# Fitting a nanobody to an acidic, partly greasy site on acyl carrier protein

This site poses a mixed chemical problem: exposed hydrophobic side chains sit beside glutamates and aspartates, so a binder has to cover the greasy parts without burying carboxylates unpartnered. The target is acyl carrier protein from Pseudomonadota, and the binder is a nanobody (VHH).

Target sequence: MDVSARKKLVSEYLSKLAGKQDLDDSVDIFETGLVNSLAAIQLISFLEKNFRIKVEIDDLDNANFCSIQAVCNFLERKAVINA

Starting binder: EVQLVESGGGLVQPGGSLRLSCAASGRLFGLLAMAWYRQAPGKGRELVAGILFGGILRYADSVKGRFTISRDNAKNTLYLQMNSLRPEDTAVYYCVAALLRSEDPYSPRYRIFKYWGQGTLVTVSS

Structure prediction before any mutation:
Amino acid sequence: MDVSARKKLVSEYLSKLAGKQDLDDSVDIFETGLVNSLAAIQLISFLEKNFRIKVEIDDLDNANFCSIQAVCNFLERKAVINA
Amino acid sequence: EVQLVESGGGLVQPGGSLRLSCAASGRLFGLLAMAWYRQAPGKGRELVAGILFGGILRYADSVKGRFTISRDNAKNTLYLQMNSLRPEDTAVYYCVAALLRSEDPYSPRYRIFKYWGQGTLVTVSS
């Protein structure tokens, strides 16, 4: 899956979780209170299923999940490892 | 505040068994995962076993089939049953919990916090 398609899918999902249209790629969805802990769990499950990756306990870090851009960067790193 | 206290470590001969316990105090709202890590002398910490949200289990390859992680929600306690112990299992074993929590009770700013226990020593030696 190319970078553009990945970002589109992540953007659509995070916008749905946050209940916001046109969510900016860099907005921190946890710090702003747009997403709660249950939604964070749903996000991680979504990523594992749709991108066929394993989220390890060491991956549980705000820098990996806090925004559209952060998630895309994380997926890129996991794809390199799995390649 | 979340605090984790490990117990059950000790000296055991190769082939023996130990059961580690990790008692968690405080409320675990926002719990994403609990896990056991270990650190052998002169080495970094490594994952031994973990339970992710929804009960998904993770094990290091080196312990699969020998170790079993479990959690008692009523007692707020994480367990690690260690069977068929080997000298290379010698390490300090740490309990960790990852929670998505607010930094400030009056702020919606949520972050992932990891809470670590002080560790319990397991020595496997003849």

All structures and binding outcomes here are computed from models of the complex, not measured. Numbering runs sequentially along each chain, with no antibody scheme. Each candidate is made from the running best, initially the starting binder, and substitutions are always in the binder.

## Candidate 1: G30S+R58Y+Y110F+R111Q

In CDR1, Gly30 grazes target Ser37, while CDR2's Arg58 salt-bridges target Glu48 and Glu56. In CDR3, Tyr110 packs against target Phe30 and hydrogen-bonds to it backbone to backbone, and Arg111 pairs with target Glu31.

If these substitutions go ahead, the running best is predicted to remain the better binder. No reliable pose emerges, but removing two arginines from an acidic interface is a plausible cost.

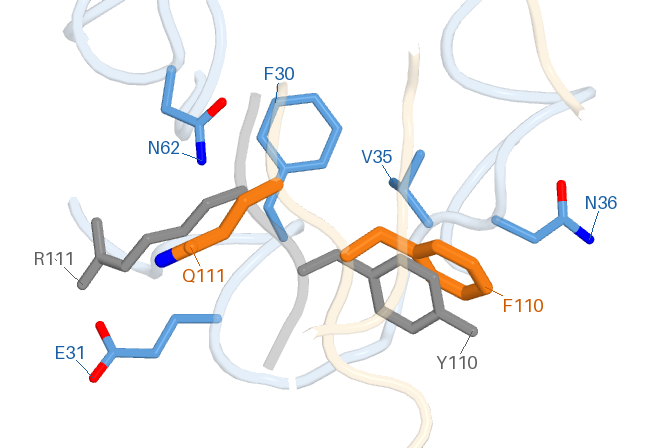
Y110F and R111Q near target Phe30, Glu31 and Asn62, with old side chains gray, new ones orange and target residues blue. Dashes in these pictures mark polar contacts in a single prediction; the text follows the consensus of the predictions, so the two can differ.

## Candidate 2: R111S+I112T

Next to Arg111 and its salt bridge, CDR3's Ile112 rests on target Leu60, Asp61 and Asn62, with a backbone hydrogen bond to the last.

The R111S+I112T form is predicted to grip less tightly. Its placement is uncertain, and either the lost charge or the smaller hydrophobic surface could be responsible.

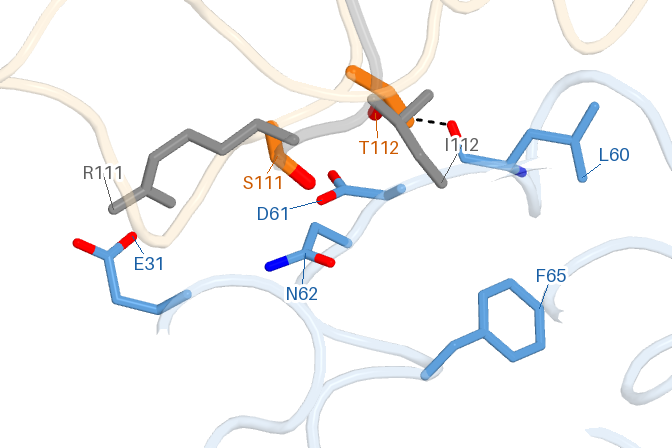
R111S and I112T beside target Glu31, Leu60, Asp61 and Asn62.

## Candidate 3: I51Y+L100V+I112Q+K114V

CDR2's Ile51 brushes target Ile57. In CDR3, Leu100 touches target Phe30 and Ser37, while Ile112 and Lys114 both meet target Leu60, the lysine hydrogen-bonding to its backbone.

Against the running best, the prediction comes out worse, without a dependable pose. Disturbing both contacts with target Leu60 may contribute.

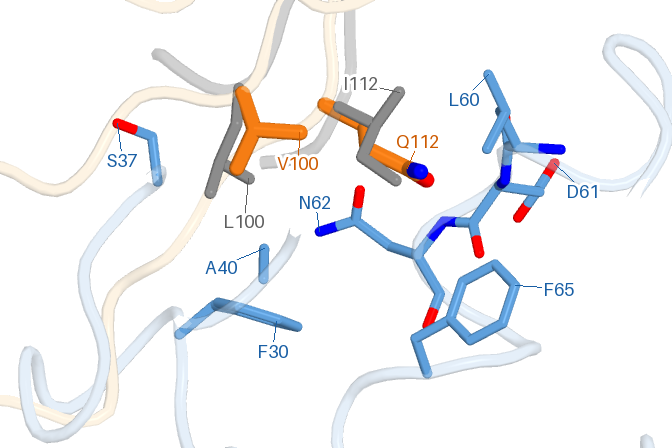
I112Q and L100V overlaid on the earlier pose, near target Phe30, Ser37 and Leu60.

## Candidate 4: I56V+L100I

Ile56 in CDR2 has no steady target contact, and Leu100 lies against target Phe30 and Ser37.

With this pair, the running best is expected to be outperformed, so both substitutions carry forward. Ile100 keeps those contacts and adds target Ala40. Branching nearer the backbone may suit this spot, although Val56 could also contribute.

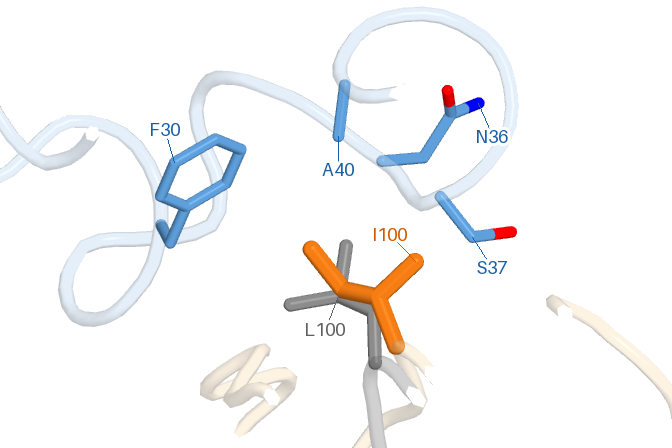
L100I among target Phe30, Asn36, Ser37 and Ala40.

## Candidate 5: R58D+I112H

Arg58 bridges target Glu48 and Glu56, and Ile112 covers target Leu60 through Asn62.

This form's modelled grip is far weaker, and it finds no convincing pose. Aspartate would probably repel the two glutamates, while histidine is a flat, polar substitute for isoleucine.

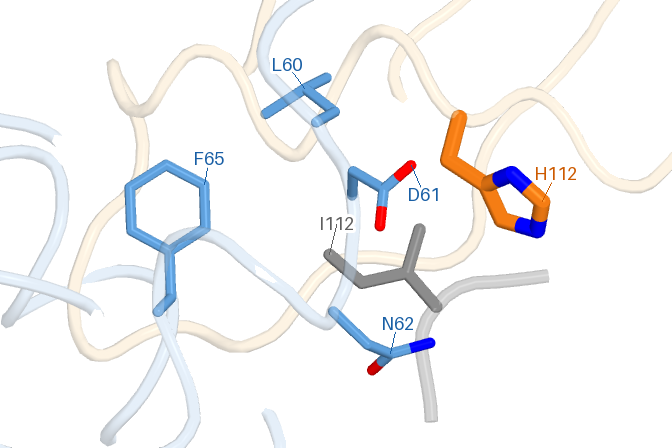
I112H overlaid on the earlier pose, beside target Leu60, Asp61, Asn62 and Phe65.

## Candidate 6: A98S+P108M

Both CDR3 residues make only glancing contact, Ala98 with target Leu60 and Pro108 with target Phe30 through Gly33.

Compared with the running best, predicted binding is far worse. The geometry is unresolved, but a hydroxyl beside a leucine could be costly, as could losing proline's restraint on the loop.

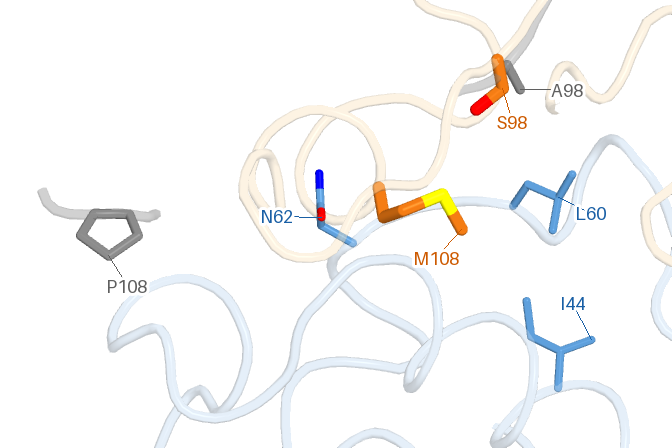
P108M and A98S overlaid on the earlier pose, with target Ile44, Leu60 and Asn62.

## Candidate 7: L31F+R58L+Y110L+I112Q

CDR1's Leu31 skims target Ile41. Arg58 holds its two glutamates, Tyr110 lies on target Phe30, Val35 and Asn36, and Ile112 covers target Leu60 through Asn62.

If these go in, the running best is predicted to stay far ahead. No trustworthy pose results, perhaps because charge pairing and packing are disrupted together.

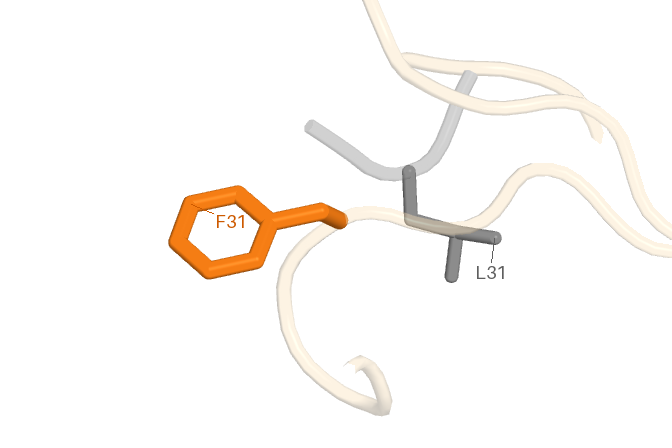
L31F overlaid on the earlier pose, with no target residue close enough to draw.

## Candidate 8: G30R+L32E+L52V+I112D

Gly30 grazes target Ser37, CDR1's Leu32 touches target Ile41 and Leu60, and CDR2's Leu52 meets target Ile57. Ile112 sits against target Leu60 through Asn62.

This form is expected to hold far less tightly and cannot be placed confidently. Putting carboxylates on hydrophobic surface, one of them beside target Asp61, is a likely penalty.

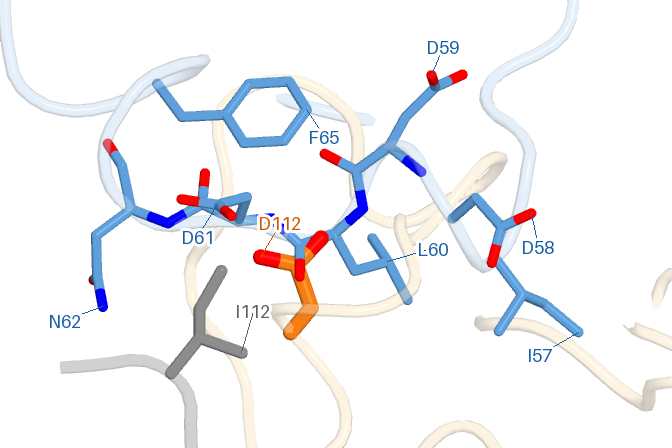
I112D overlaid on the earlier pose, near target Asp58, Leu60, Asp61 and Asn62.

## Candidate 9: F53M+R109H

CDR2's Phe53 rests on target Ile41 and Ile44, and CDR3's Arg109 leans on target Glu31.

Set against the running best, the prediction is about equal, and neither substitution is kept. Met53 retains only target Ile41, while His109 still touches target Glu31 and hydrogen-bonds to its backbone. The loss and gain may cancel.

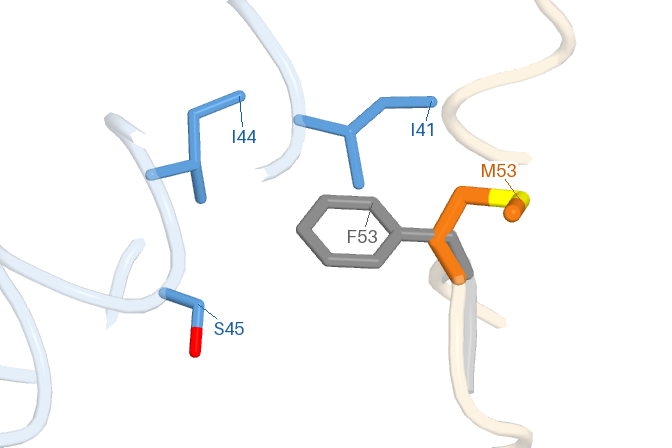
F53M beside target Ile41, Ile44 and Ser45.

## Candidate 10: F53H+I100F

Phe53 covers target Ile41 and Ile44, and Ile100 fits among target Phe30, Ser37 and Ala40.

With these substitutions, the running best is predicted to remain much the better binder. There is no reliable pose to inspect, but histidine may be too polar for the isoleucines, and phenylalanine too bulky at position 100.

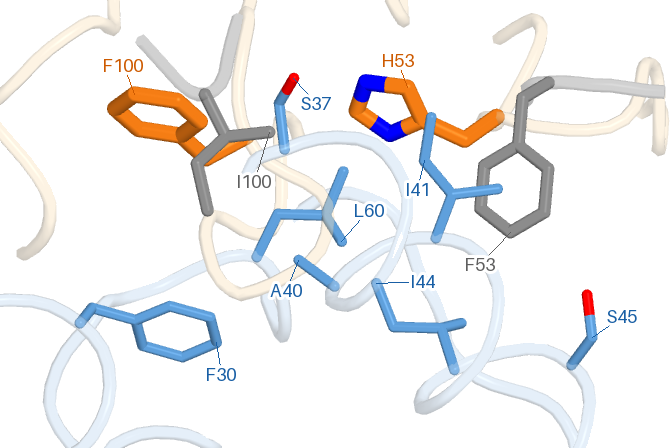
I100F and F53H overlaid on the earlier pose, near target Phe30, Ala40, Ile41 and Ile44.

## Candidate 11: F53M+Y110F

Phe53 contacts the same two isoleucines, while Tyr110 packs against target Phe30, Val35 and Asn36.

The F53M+Y110F form is predicted to grip about as tightly and is not adopted. Met53 reaches both isoleucines this time. Phe110 packs against target Asn36 and Ser37 and keeps the backbone bond to target Phe30, suggesting that the hydroxyl is dispensable.

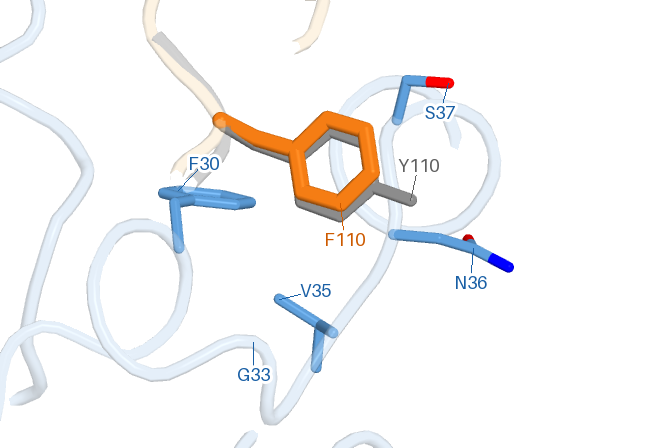
Y110F near target Phe30, Val35, Asn36 and Ser37.

## Candidate 12: A98I

Ala98, at the base of CDR3, only just reaches target Leu60.

Relative to the running best, computed binding is far better, and A98I carries forward. Ile98 packs against target Leu60, and binder Leu47 and Arg58 gain contact with target Ile57. As the only substitution, it earns the credit, probably by filling a hydrophobic gap.

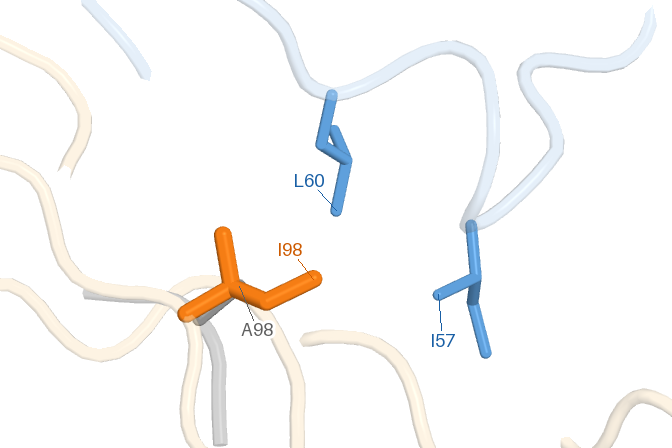
A98I beside target Ile57 and Leu60.

## Candidate 13: F29D+I100N

CDR1's Phe29 has no lasting target contact, while Ile100 touches target Phe30, Ser37 and Ala40.

If this pair goes ahead, the running best is predicted to be outperformed, so both are kept. Asn100 still packs against target Phe30 and Ala40 and hydrogen-bonds to the backbone of target Ser37. Binder Leu32 also gains target Ala40. Adding a polar bond at similar size may explain the improvement, though Asp29's share is unknown.

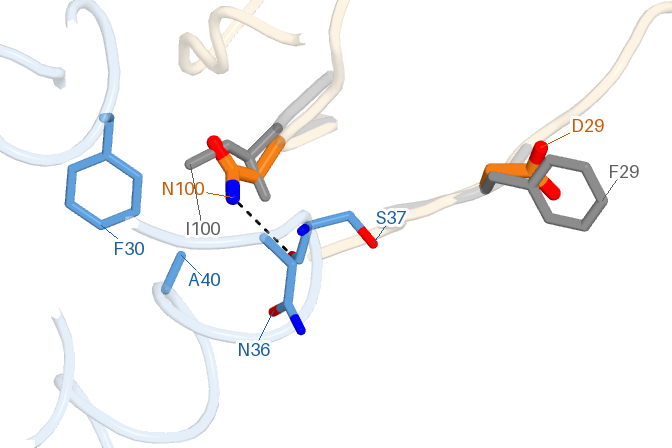
I100N and F29D, with target Phe30, Asn36, Ser37 and Ala40.

## Candidate 14: S102P+D104S

Neither Ser102 nor Asp104, both in CDR3, touches the target consistently.

This form is predicted to grip less tightly and is dropped. The new residues make no steady contact either, and binder Arg109 even gains a salt bridge to target Glu31, so the contacts do not explain the result.

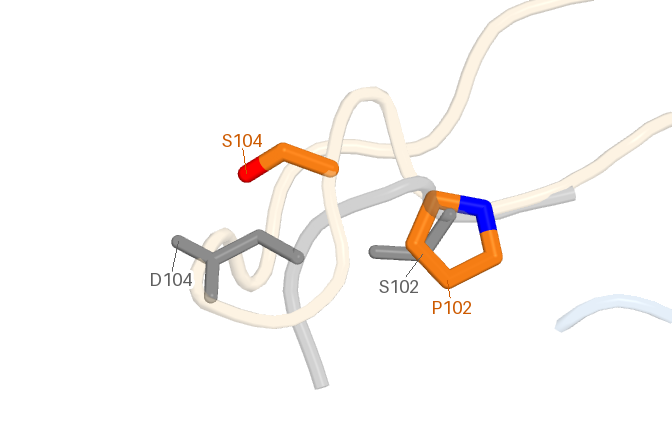
S102P and D104S, with no target residue near enough to show.

## Candidate 15: L32Y+R111L

Leu32 spans target Ala40, Ile41 and Leu60, while Arg111 pairs with target Glu31 and touches target Asn62.

Next to the running best, the prediction is far worse. Tyr32 loses target Leu60, and Leu111 cannot form the salt bridge. Binder Phe53 also loses target Ile44, and binder Asn100 loses its hydrogen bond and target Phe30, suggesting that the larger ring disturbs nearby packing.

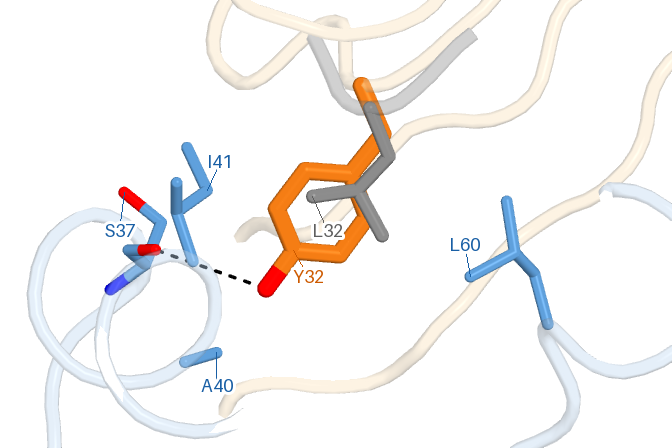
L32Y among target Ser37, Ala40, Ile41 and Leu60.

## Candidate 16: G54N+E103V+D104S+Y106G

Gly54 in CDR2 and Glu103, Asp104 and Tyr106 in CDR3 all lack steady target contacts.

With this set, the running best is expected to be overtaken, and all four carry forward. Asn54 only brushes target Glu48 and Val103 target Glu31, while some packing disappears, including binder Leu32 on target Ile41. Contacts explain little here, though removing two negative charges may ease repulsion from the acidic site.

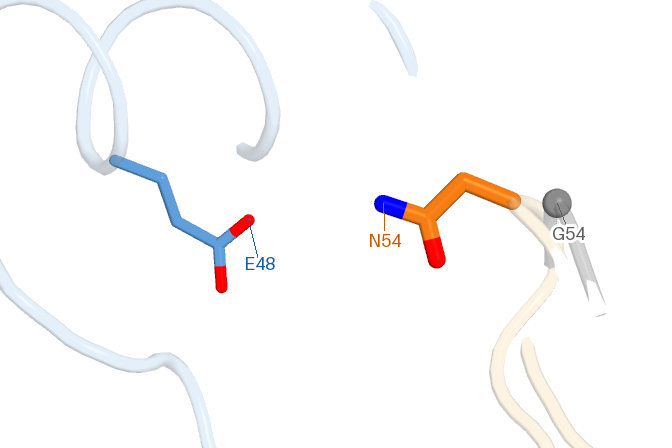
G54N near target Glu48.

## Candidate 17: A33M+I112Q

CDR1's Ala33 lightly touches target Ile57 and Leu60, and Ile112 covers target Leu60 through Asn62.

The modelled grip of this form is far weaker. Met33 packs against both of alanine's neighbors, but binder Leu32 loses target Leu60. Gln112 keeps target Asp61, trades packing on target Leu60 for a hydrogen bond to its backbone, and loses target Asn62. The new contacts apparently cannot replace the old ones.

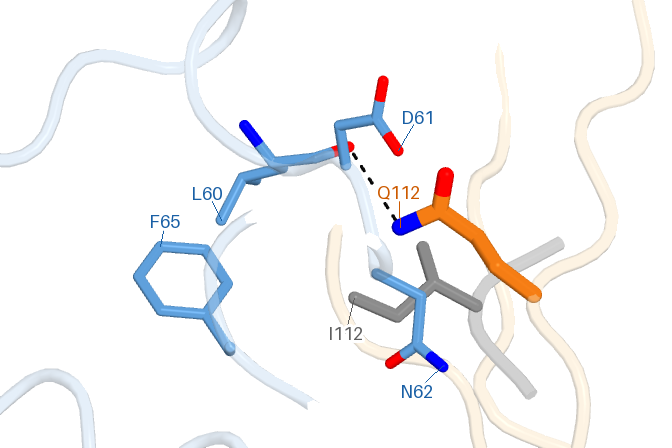
I112Q beside target Leu60, Asp61, Asn62 and Phe65.

## Candidate 18: L32M+A35F+R58N+R109N

Leu32 touches target Ala40 and Leu60, and CDR1's Ala35 meets target Ile57. Arg58 salt-bridges target Glu48 and Glu56, as Arg109 does target Glu31.

Against the running best, predicted binding is far worse. The pose shifts, those salt bridges vanish, Met32 trades target Leu60 for Ile41, and framework Tyr37 loses its hydrogen bond to target Asp58. Despite its size, Phe35 hardly contacts target Ile57, so it may be pushing the binder out of position.

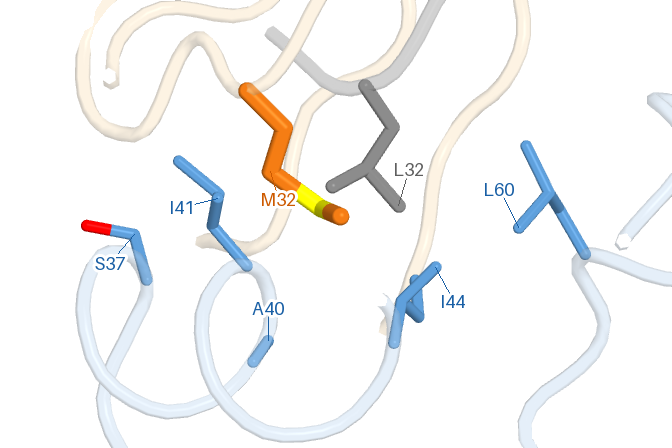
L32M near target Ala40, Ile41, Ile44 and Leu60.

## Candidate 19: N54D+S102P

Asn54 grazes target Glu48, and Ser102 has no steady partner on the target.

If these go in, the running best is predicted to be roughly matched, and it stays. Asp54 puts a like charge near target Glu48, possibly tolerated at the interface edge, while Pro102 makes no steady contact. S102P and D104S have now each appeared without a net loss, so their joint penalty may depend on context.

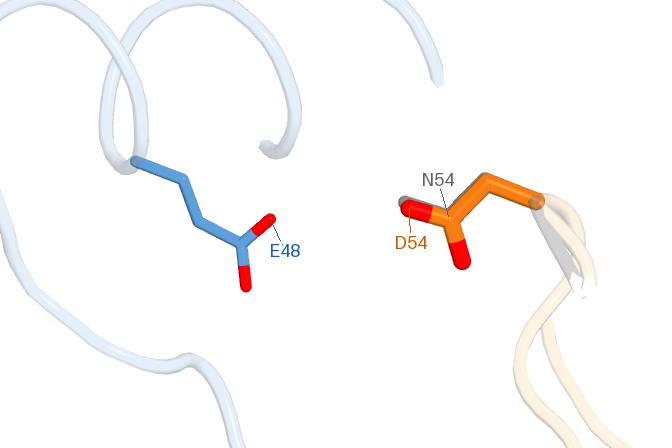
N54D near target Glu48.

## The final design: F29D+G54N+I56V+A98I+L100N+E103V+D104S+Y106G

Candidate 16 is the overall best. It is predicted to bind far better than the start, with a confidently modelled interface.

Final sequence: EVQLVESGGGLVQPGGSLRLSCAASGRLDGLLAMAWYRQAPGKGRELVAGILFNGVLRYADSVKGRFTISRDNAKNTLYLQMNSLRPEDTAVYYCVAILNRSVSPGSPRYRIFKYWGQGTLVTVSS

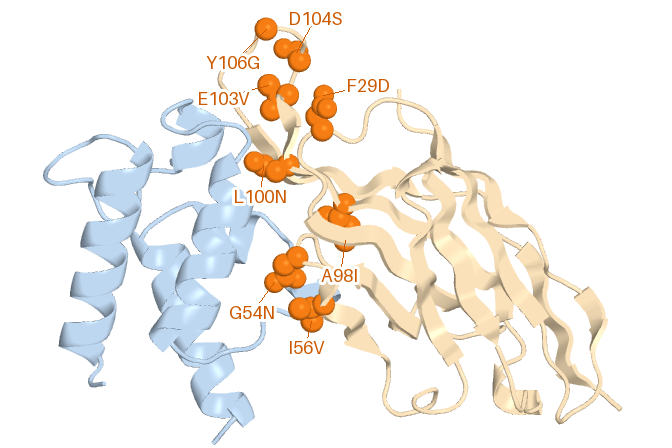
The final complex, with the target pale blue, the binder pale orange and side chains that differ from the start as orange spheres.

## What this target wants from a binder

The predictions favor snug aliphatic packing. Binder Leu32, Ile98 and Ile112 surround target Leu60, with Ile98 the only gain shown in isolation. Binder Ala35, Tyr37, Leu47 and Leu52 cover target Ile57. Position 53 suits phenylalanine or methionine against target Ile41 and Ile44.

Around that core, the models favor binder Arg58 facing target Glu48 and Glu56, and binder Arg109 and Arg111 facing target Glu31, although histidine appears tolerable at 109. Near target Phe30, they favor an aromatic residue at 110 and a medium-sized one at 100, where asparagine can also bond to the target backbone.

They disfavor polar replacements for binder Ile112, loss of Arg58 or Arg111, carboxylates on the hydrophobic patch, and aromatic bulk at 32, 35 or 100. Those warnings all come from combined substitutions, so the cost of each alone remains an inference.